Scientist: The target is a VOC family protein from Aeromonas: MAPTLDCLDHIHIHVANRAQSEAWYARVLGLQRLPECEPWLSAQGPLTLGNAAATVQLALFERPVEKCHSVVALRTTAAAFLAWRAHLSAVLGHGVEAVDHHLAWSLDFSDPDGNPFEITSYEHQQIAGALAAALYREEVTQPGAAPDVKP

The starting minibinder is: GPRELTPEEKEALADELTARLIAEMGIEDPEDRRSARRIAEFGVNLFGGSSPPDDIGIVLEMLYAAYEARKGDPEYREHLDEKFEEAARR

Co-folded model of the target and the binder:
Amino acid sequence: MAPTLDCLDHIHIHVANRAQSEAWYARVLGLQRLPECEPWLSAQGPLTLGNAAATVQLALFERPVEKCHSVVALRTTAAAFLAWRAHLSAVLGHGVEAVDHHLAWSLDFSDPDGNPFEITSYEHQQIAGALAAALYREEVTQPGAAPDVKP
Amino acid sequence: GPRELTPEEKEALADELTARLIAEMGIEDPEDRRSARRIAEFGVNLFGGSSPPDDIGIVLEMLYAAYEARKGDPEYREHLDEKFEEAARR
């Protein structure tokens, strides 16, 4: 039987231009340098960015960029999810639509190098209720008998 | 995890969010202010205790903008009343 894991500590992200990516992650995801990770910052070591609670940590490495198929999904509450929908649409300069996956909702986007991200919430009925109240003529999809389960 | 709010906590949060919404949207008309209160109560019923008030406030601005744009449509007003009642039964 495998021993206990506590949490996902961090994700490595390959970027073409680390200074440009740092600015993008700060502006789009509100991520800042983690002071405790500064000793690792070098040409070969990462620039580590995180949220205020340090529960999300991205280690940026300046490397040749290859297509990444692994999606980083970040969980939020229902109200935060809807606030993120508005924020992402504004800062990315195009609409970001909420995708209904029955058990969860997602907002899908990529960083400047094509690294894929999602904002995800499992508070499905609360999001559906708010969208239905706001978007009268665009009916919110009802949870079906067959689940649409993400990965 | 999120906790159930007491009726007193719900009332206090609704008071706070209504005042914020009125200030942020510049709402002066008494009918619109009553609707802003109902929108805030809706947000408290859906998100109170689980989401931070600042995030709820942003969602309420979205809902108020939708209300303002469509308040002249009786079918929309009926639809909105129905959604408010559904959230209150939770």

All structures and outcomes here are predictions from modelled interfaces, not measurements.

The first trial makes Met62Gln/Tyr76Ile/Lys83Val in the binder. Met62 grazes target Arg85, Tyr76 hydrogen-bonds to the target's Ala133 backbone and rests against its Tyr136, and Lys83 contacts that same alanine. What happens?

Colleague: It scores far below the start, with no reliable binding arrangement. Losing Tyr76's ring and hydroxyl may matter, but the three mutations can't be separated.

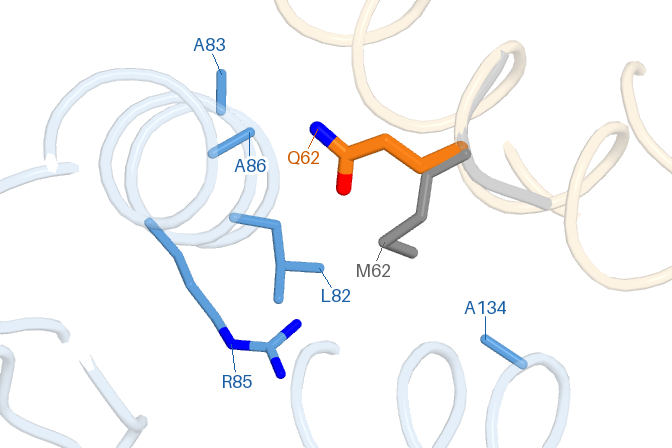
Met62Gln near target Arg85 and Ala134, with the old side chain gray, the new one orange and target residues blue. Dashes in these pictures mark polar contacts in a single prediction; the text follows the consensus of the predictions, so the two can differ.

Scientist: What about Ala66Ile, where the alanine sits against target Ala134?

Colleague: It is predicted to destabilize the complex severely, leaving the binder's placement uncertain. Branched isoleucine probably needs more room than these closely packed helices allow.

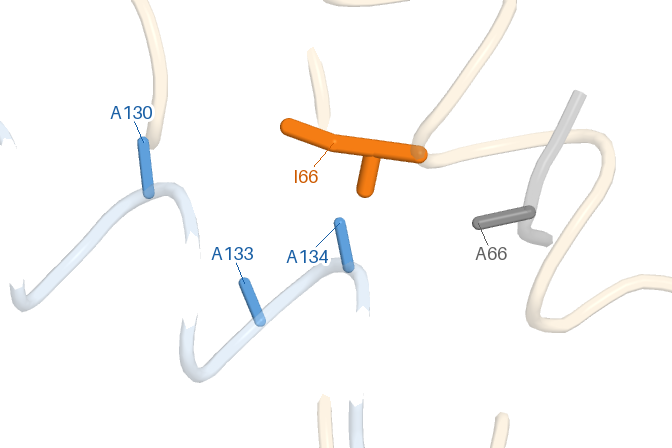
Ala66Ile beside target Ala130, Ala133 and Ala134.

Scientist: And Pro52Ser? That loop proline only brushes target Thr77.

Colleague: It comes out ahead in the prediction and becomes the current lead. Ser52 has no lasting target contact, so contacts don't explain the gain. Perhaps the loop settles more easily without proline's rigid ring.

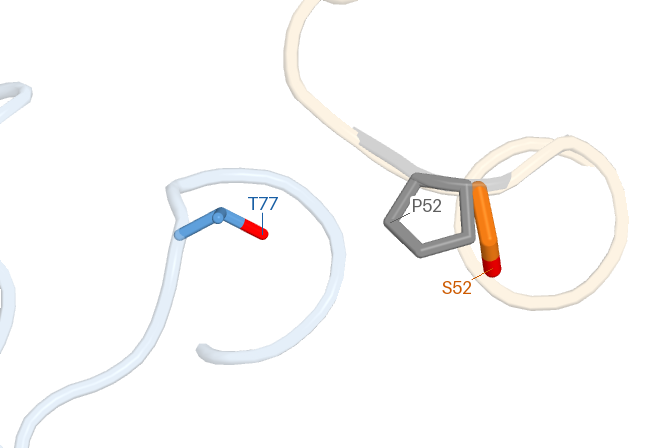
Pro52Ser with target Thr77.

Scientist: Take Ser50Thr/Ile56Glu/Glu75Asp. Ser50 lightly touches target Thr77 and Glu123, Ile56 skims target Ala79, and Glu75 hydrogen-bonds to target Tyr136.

Colleague: The modelled interface deteriorates sharply, and no dependable complex emerges. Aspartate's shorter reach or a new charge beside target Ala79 could be responsible.

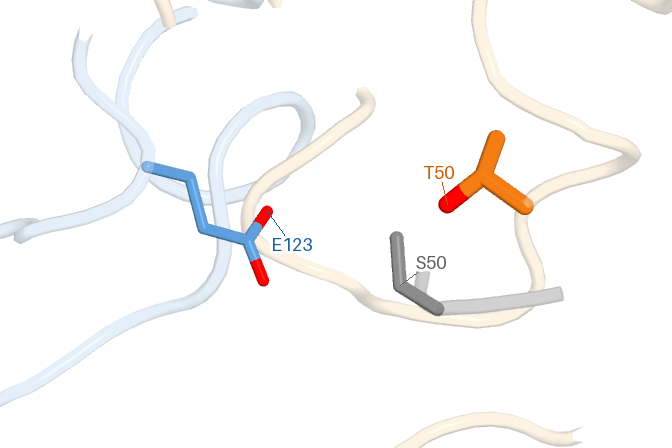
Ser50Thr with target Glu123.

Scientist: How does Ala23Glu/Lys83Leu/Arg90Tyr fare? Only Lys83, in helix 4, has steady contacts, with target Ala132 and Ala133.

Colleague: It scores above the current lead, so all three mutations carry forward. Leu83 covers the same alanines, and Tyr90 packs against and hydrogen-bonds to target Gln125. Binder Leu46 and Arg70 gain packing with target Gln126 and Tyr136, respectively, while Glu75 loses its hydrogen bond. Leucine plausibly suits the nonpolar patch better than lysine, though its share isn't isolated.

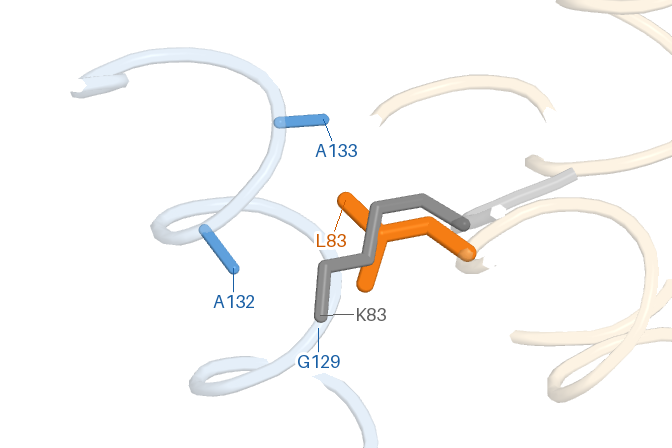
Lys83Leu near target Gly129, Ala132 and Ala133.

Scientist: What of Glu68Ala/Leu83Lys/Tyr90Arg? Glu68 has no regular partner, while Leu83 and Tyr90 make the contacts you just described.

Colleague: It comes out behind in the prediction. Lys83 packs only against target Ala133, and Arg90 just grazes target Gln126. Binder Asp73 gains a salt bridge to target Arg137, but Leu46 and Ser50 lose contacts with target Gln126 and Glu123. This suggests that Leu83, Tyr90 or both contribute.

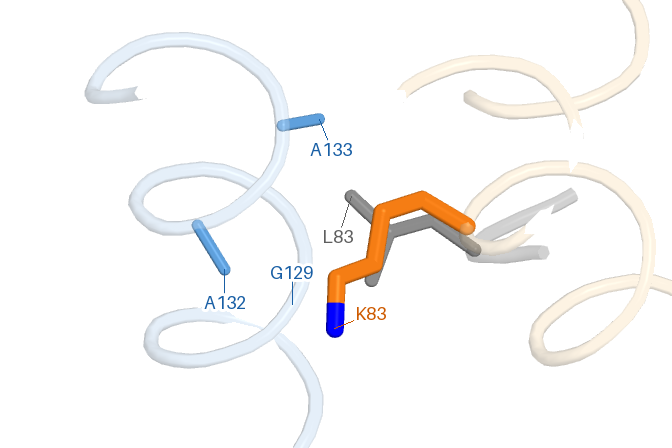
Leu83Lys near target Gly129, Ala132 and Ala133.

Scientist: Consider Val59Phe/Arg70Asn/Tyr90Arg. Val59 lies against target Ala79 and Leu82, Arg70 contacts target Tyr136 and forms a salt bridge with its Glu138, and Tyr90 engages target Gln125.

Colleague: This is expected to hurt greatly, and the binder finds no convincing position. Phenylalanine may crowd the valine's site while the other mutations remove outer contacts.

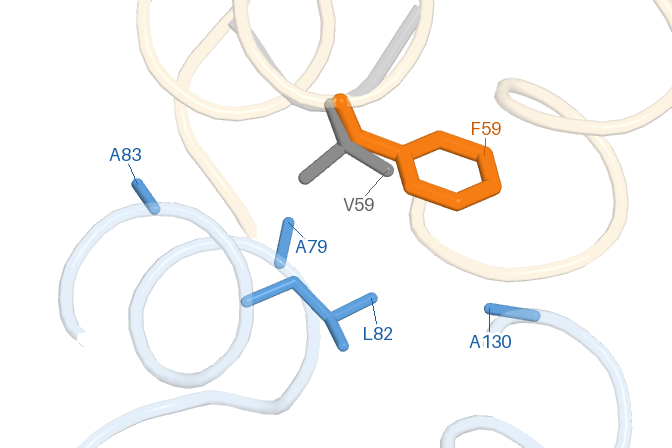
Val59Phe among target Ala79, Leu82, Ala83 and Ala130.

Scientist: And Glu75His alone? In the current lead, Glu75 forms a salt bridge with target Arg137.

Colleague: It scores far below the current lead. His75 only brushes target Tyr136, and binder Arg70 stops packing against that ring. A largely neutral histidine probably cannot replace the negative charge facing the target's arginine.

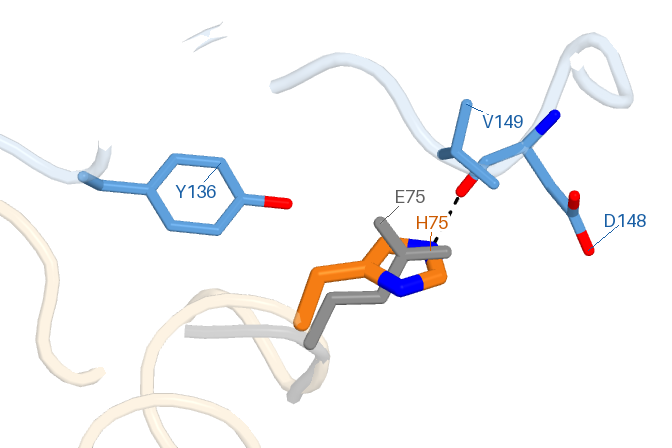
Glu75His with target Tyr136, Asp148 and Val149.

Scientist: What does Arg70Asn/Ala87Ser/Tyr90Arg do? Arg70 meets target Tyr136 and Glu138, Tyr90 meets target Gln125, and Ala87 has no steady partner.

Colleague: The modelled interface deteriorates. Neither Asn70 nor Ser87 holds a target contact, and Arg90 merely skims target Gln126. The lost contacts at binder positions 70 and 90 are the likely cost.

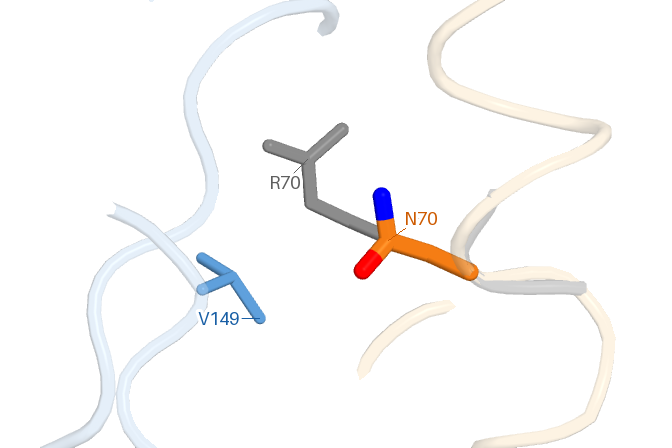
Arg70Asn with target Val149.

Scientist: And Arg70Asn by itself, starting from those same contacts with target Tyr136 and Glu138?

Colleague: It is predicted to destabilize the complex. Asn70 hardly reaches target Tyr136, the salt bridge disappears, and binder Tyr76 and Leu80 lose their hold on target Ala133. Arginine's length and charge seem to matter in their own right.

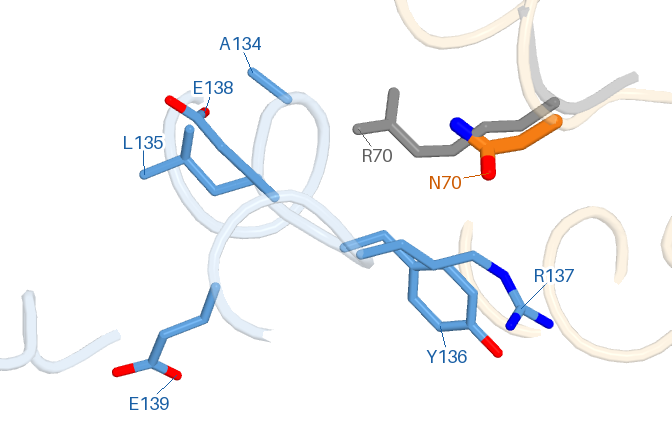
Arg70Asn beside target Ala134, Tyr136, Arg137 and Glu138.

Scientist: How about Phe47Tyr/Asp55Met/Ala66Ser? Phe47 nestles among target Ala78, Ala79, Leu82 and Gln126, Asp55 contacts target Ala79 and Ala80, and Ala66 faces target Ala134.

Colleague: It comes out far behind, with no trustworthy docking predicted. Two mutations add hydroxyls at largely nonpolar contacts, where burial may be costly, though Met55 could also contribute.

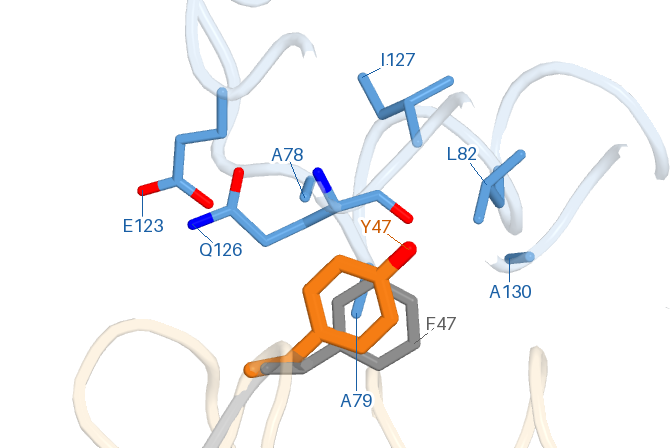
Phe47Tyr among target Ala78, Ala79, Leu82 and Gln126.

Scientist: Take Pro2Lys/Ser35Met/His79Trp. Pro2 and Ser35 lack steady target contacts, while His79 hydrogen-bonds to the target's Ala132 backbone and leans on its Tyr136.

Colleague: The modelled interface improves, making this the current lead. Trp79 keeps both interactions and adds packing against target Ala132. Lys2 grazes target Gln126, and Met35 has no lasting contact. Tryptophan offers a ring NH, like histidine, with more surface, which may explain the gain, though the mutations come together.

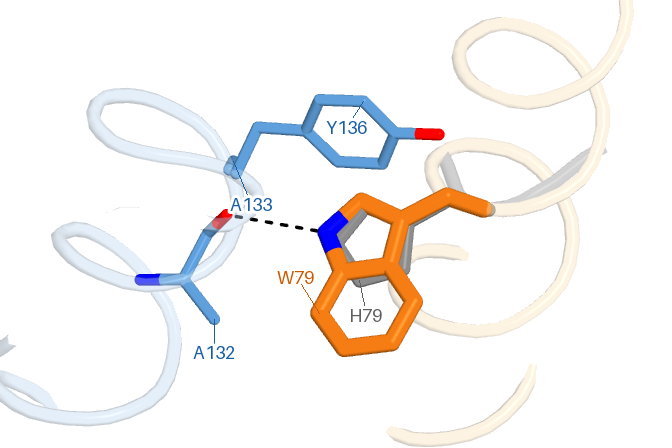
His79Trp beside target Ala132, Ala133 and Tyr136.

Scientist: And Leu46Tyr/Ser51Val/Asp73Leu? Leu46 rests on target Gln126 and Ala130, Ser51 hydrogen-bonds to the target's Thr77 and Ala79 backbone, and Asp73 brushes target Tyr136.

Colleague: It is predicted to destabilize the complex greatly, and the binding geometry is unresolved. Valine cannot make serine's side-chain hydrogen bonds, and tyrosine may overfill the leucine's space.

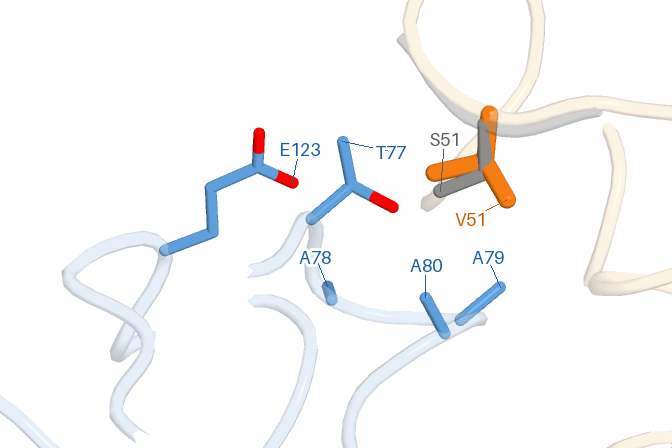
Ser51Val near target Thr77, Ala79 and Glu123.

Scientist: What about Ser50Lys/Asp55Tyr/Trp79Val? Ser50 now hydrogen-bonds to target Glu123, Asp55 sits against target Ala79 and Ala80, and Trp79 spans target Ala132 and Tyr136.

Colleague: It scores far below the current lead, without a credible bound arrangement. Lysine and tyrosine may be too large for their sites, while valine lacks tryptophan's surface and ring NH.

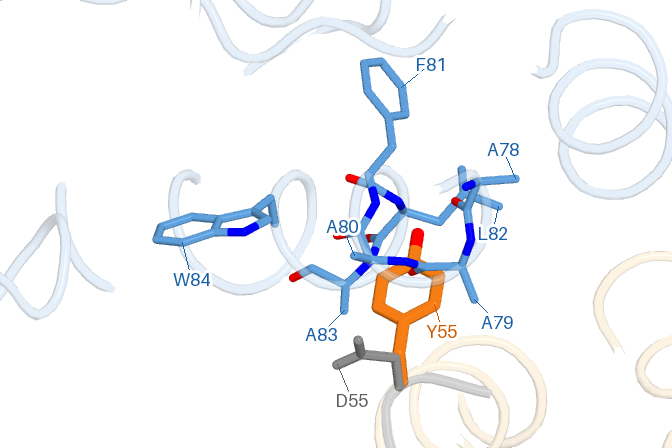
Asp55Tyr near target Ala79, Ala80 and Ala83.

Scientist: How does Thr6Ser/Leu83Lys/Tyr90Arg do? Thr6 has no regular partner, Leu83 covers target Ala132 and Ala133, and Tyr90 lies against target Gln125.

Colleague: It is expected to hurt. Lys83 still reaches both alanines and Ser6 remains unengaged, but Arg90 only skims target Gln126, and binder Arg70 loses its salt bridge to target Glu138. This again points toward keeping Leu83 and Tyr90, without distinguishing them.

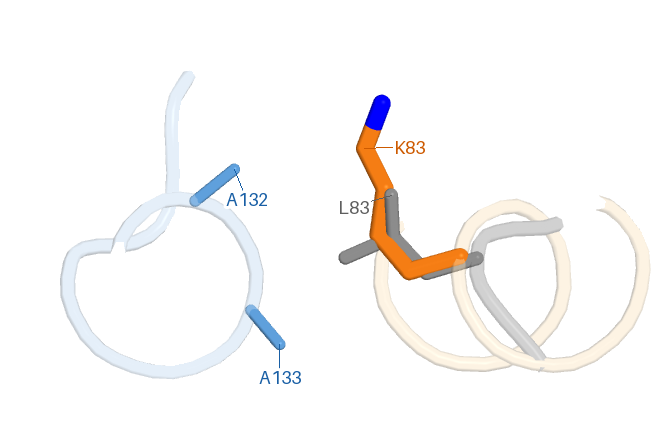
Leu83Lys beside target Ala132 and Ala133.

Scientist: Consider Leu46Glu/Arg70Tyr/Trp79Val. Leu46 contacts target Gln126 and Ala130, Arg70 engages the target's Ala134 backbone, Tyr136 and Glu138, and Trp79 holds target Ala132 and Tyr136.

Colleague: The modelled interface deteriorates severely, leaving no reliable placement. Possible causes include a charge against target Ala130, the missing arginine salt bridge and the smaller side chain at binder position 79.

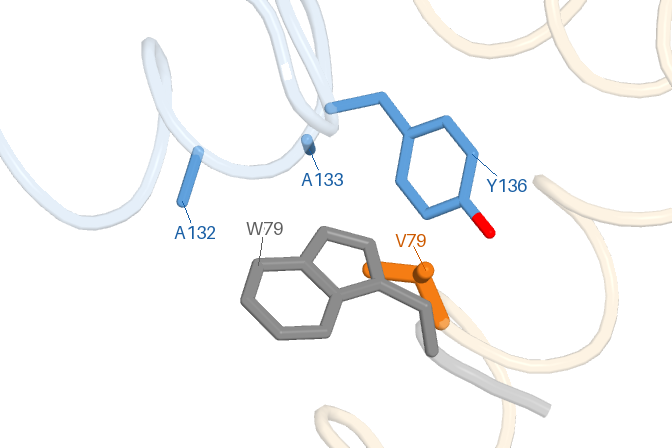
Trp79Val beside target Ala132, Ala133 and Tyr136.

Scientist: And Val59Gly/Asp73Glu/Leu80Ile? Val59 meets target Ala79 and Leu82, Asp73 grazes target Tyr136, and Leu80 rests on target Ala133.

Colleague: It comes out far behind in the prediction, with no well-defined complex. Glycine removes packing surface and may loosen helix 3. Alongside the phenylalanine trial, this suggests binder position 59 prefers a medium-sized residue, although both trials include other mutations.

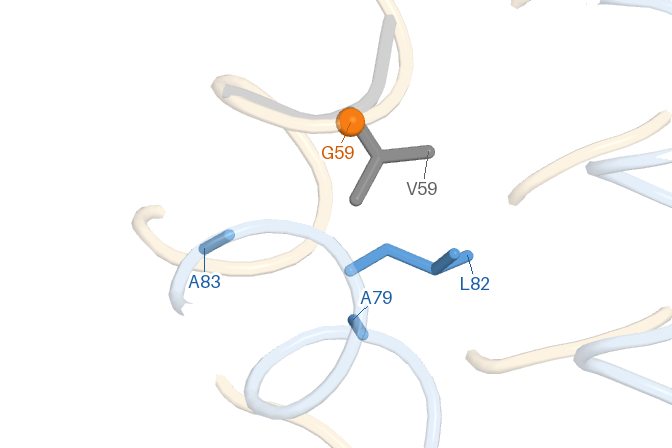
Val59Gly near target Ala79, Leu82 and Ala83.

Scientist: Which design is best overall?

Colleague: The one carrying Pro2Lys/Ala23Glu/Ser35Met/Pro52Ser/His79Trp/Lys83Leu/Arg90Tyr. It scores far above the start and has a confidently predicted interface: GKRELTPEEKEALADELTARLIEEMGIEDPEDRRMARRIAEFGVNLFGGSSSPDDIGIVLEMLYAAYEARKGDPEYREWLDELFEEAARY

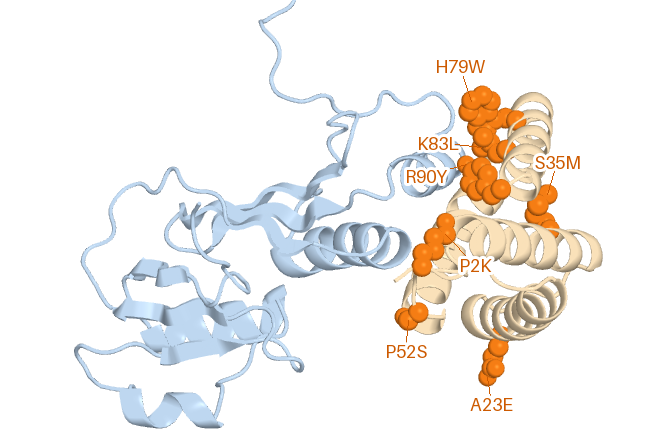
The whole final complex, with the target pale blue, the binder pale orange and side chains that differ from the start as orange spheres.

Scientist: So what does this target want from a binder?

Colleague: The predictions favor closely fitted, mostly nonpolar side chains over the target's alanine-rich helices. Binder Phe47, Asp55, Ile58 and Val59 cover the target from Ala78 to Ala83. Binder Phe42, Leu46, Met62, Leu63, Ala66, Leu80 and Leu83 cover it from Gln126 to Ala134, with position 66 apparently best kept small.

Around that core, they favor binder Arg70 and Glu75 opposite target Glu138 and Arg137, each supported by a single-mutation trial, and serine over proline at binder position 52. Combined mutations give less direct support for the binder's hydrogen-bonding aromatics Tyr76 and Trp79 beside target Tyr136, its Tyr90 against target Gln125, and its small, polar Ser50 and Ser51 facing target Glu123 and Thr77.

They disfavor breaking those charge pairs or adding bulk at binder position 66 and, more tentatively, resizing Val59 or placing new charges and hydroxyls against the target's alanines.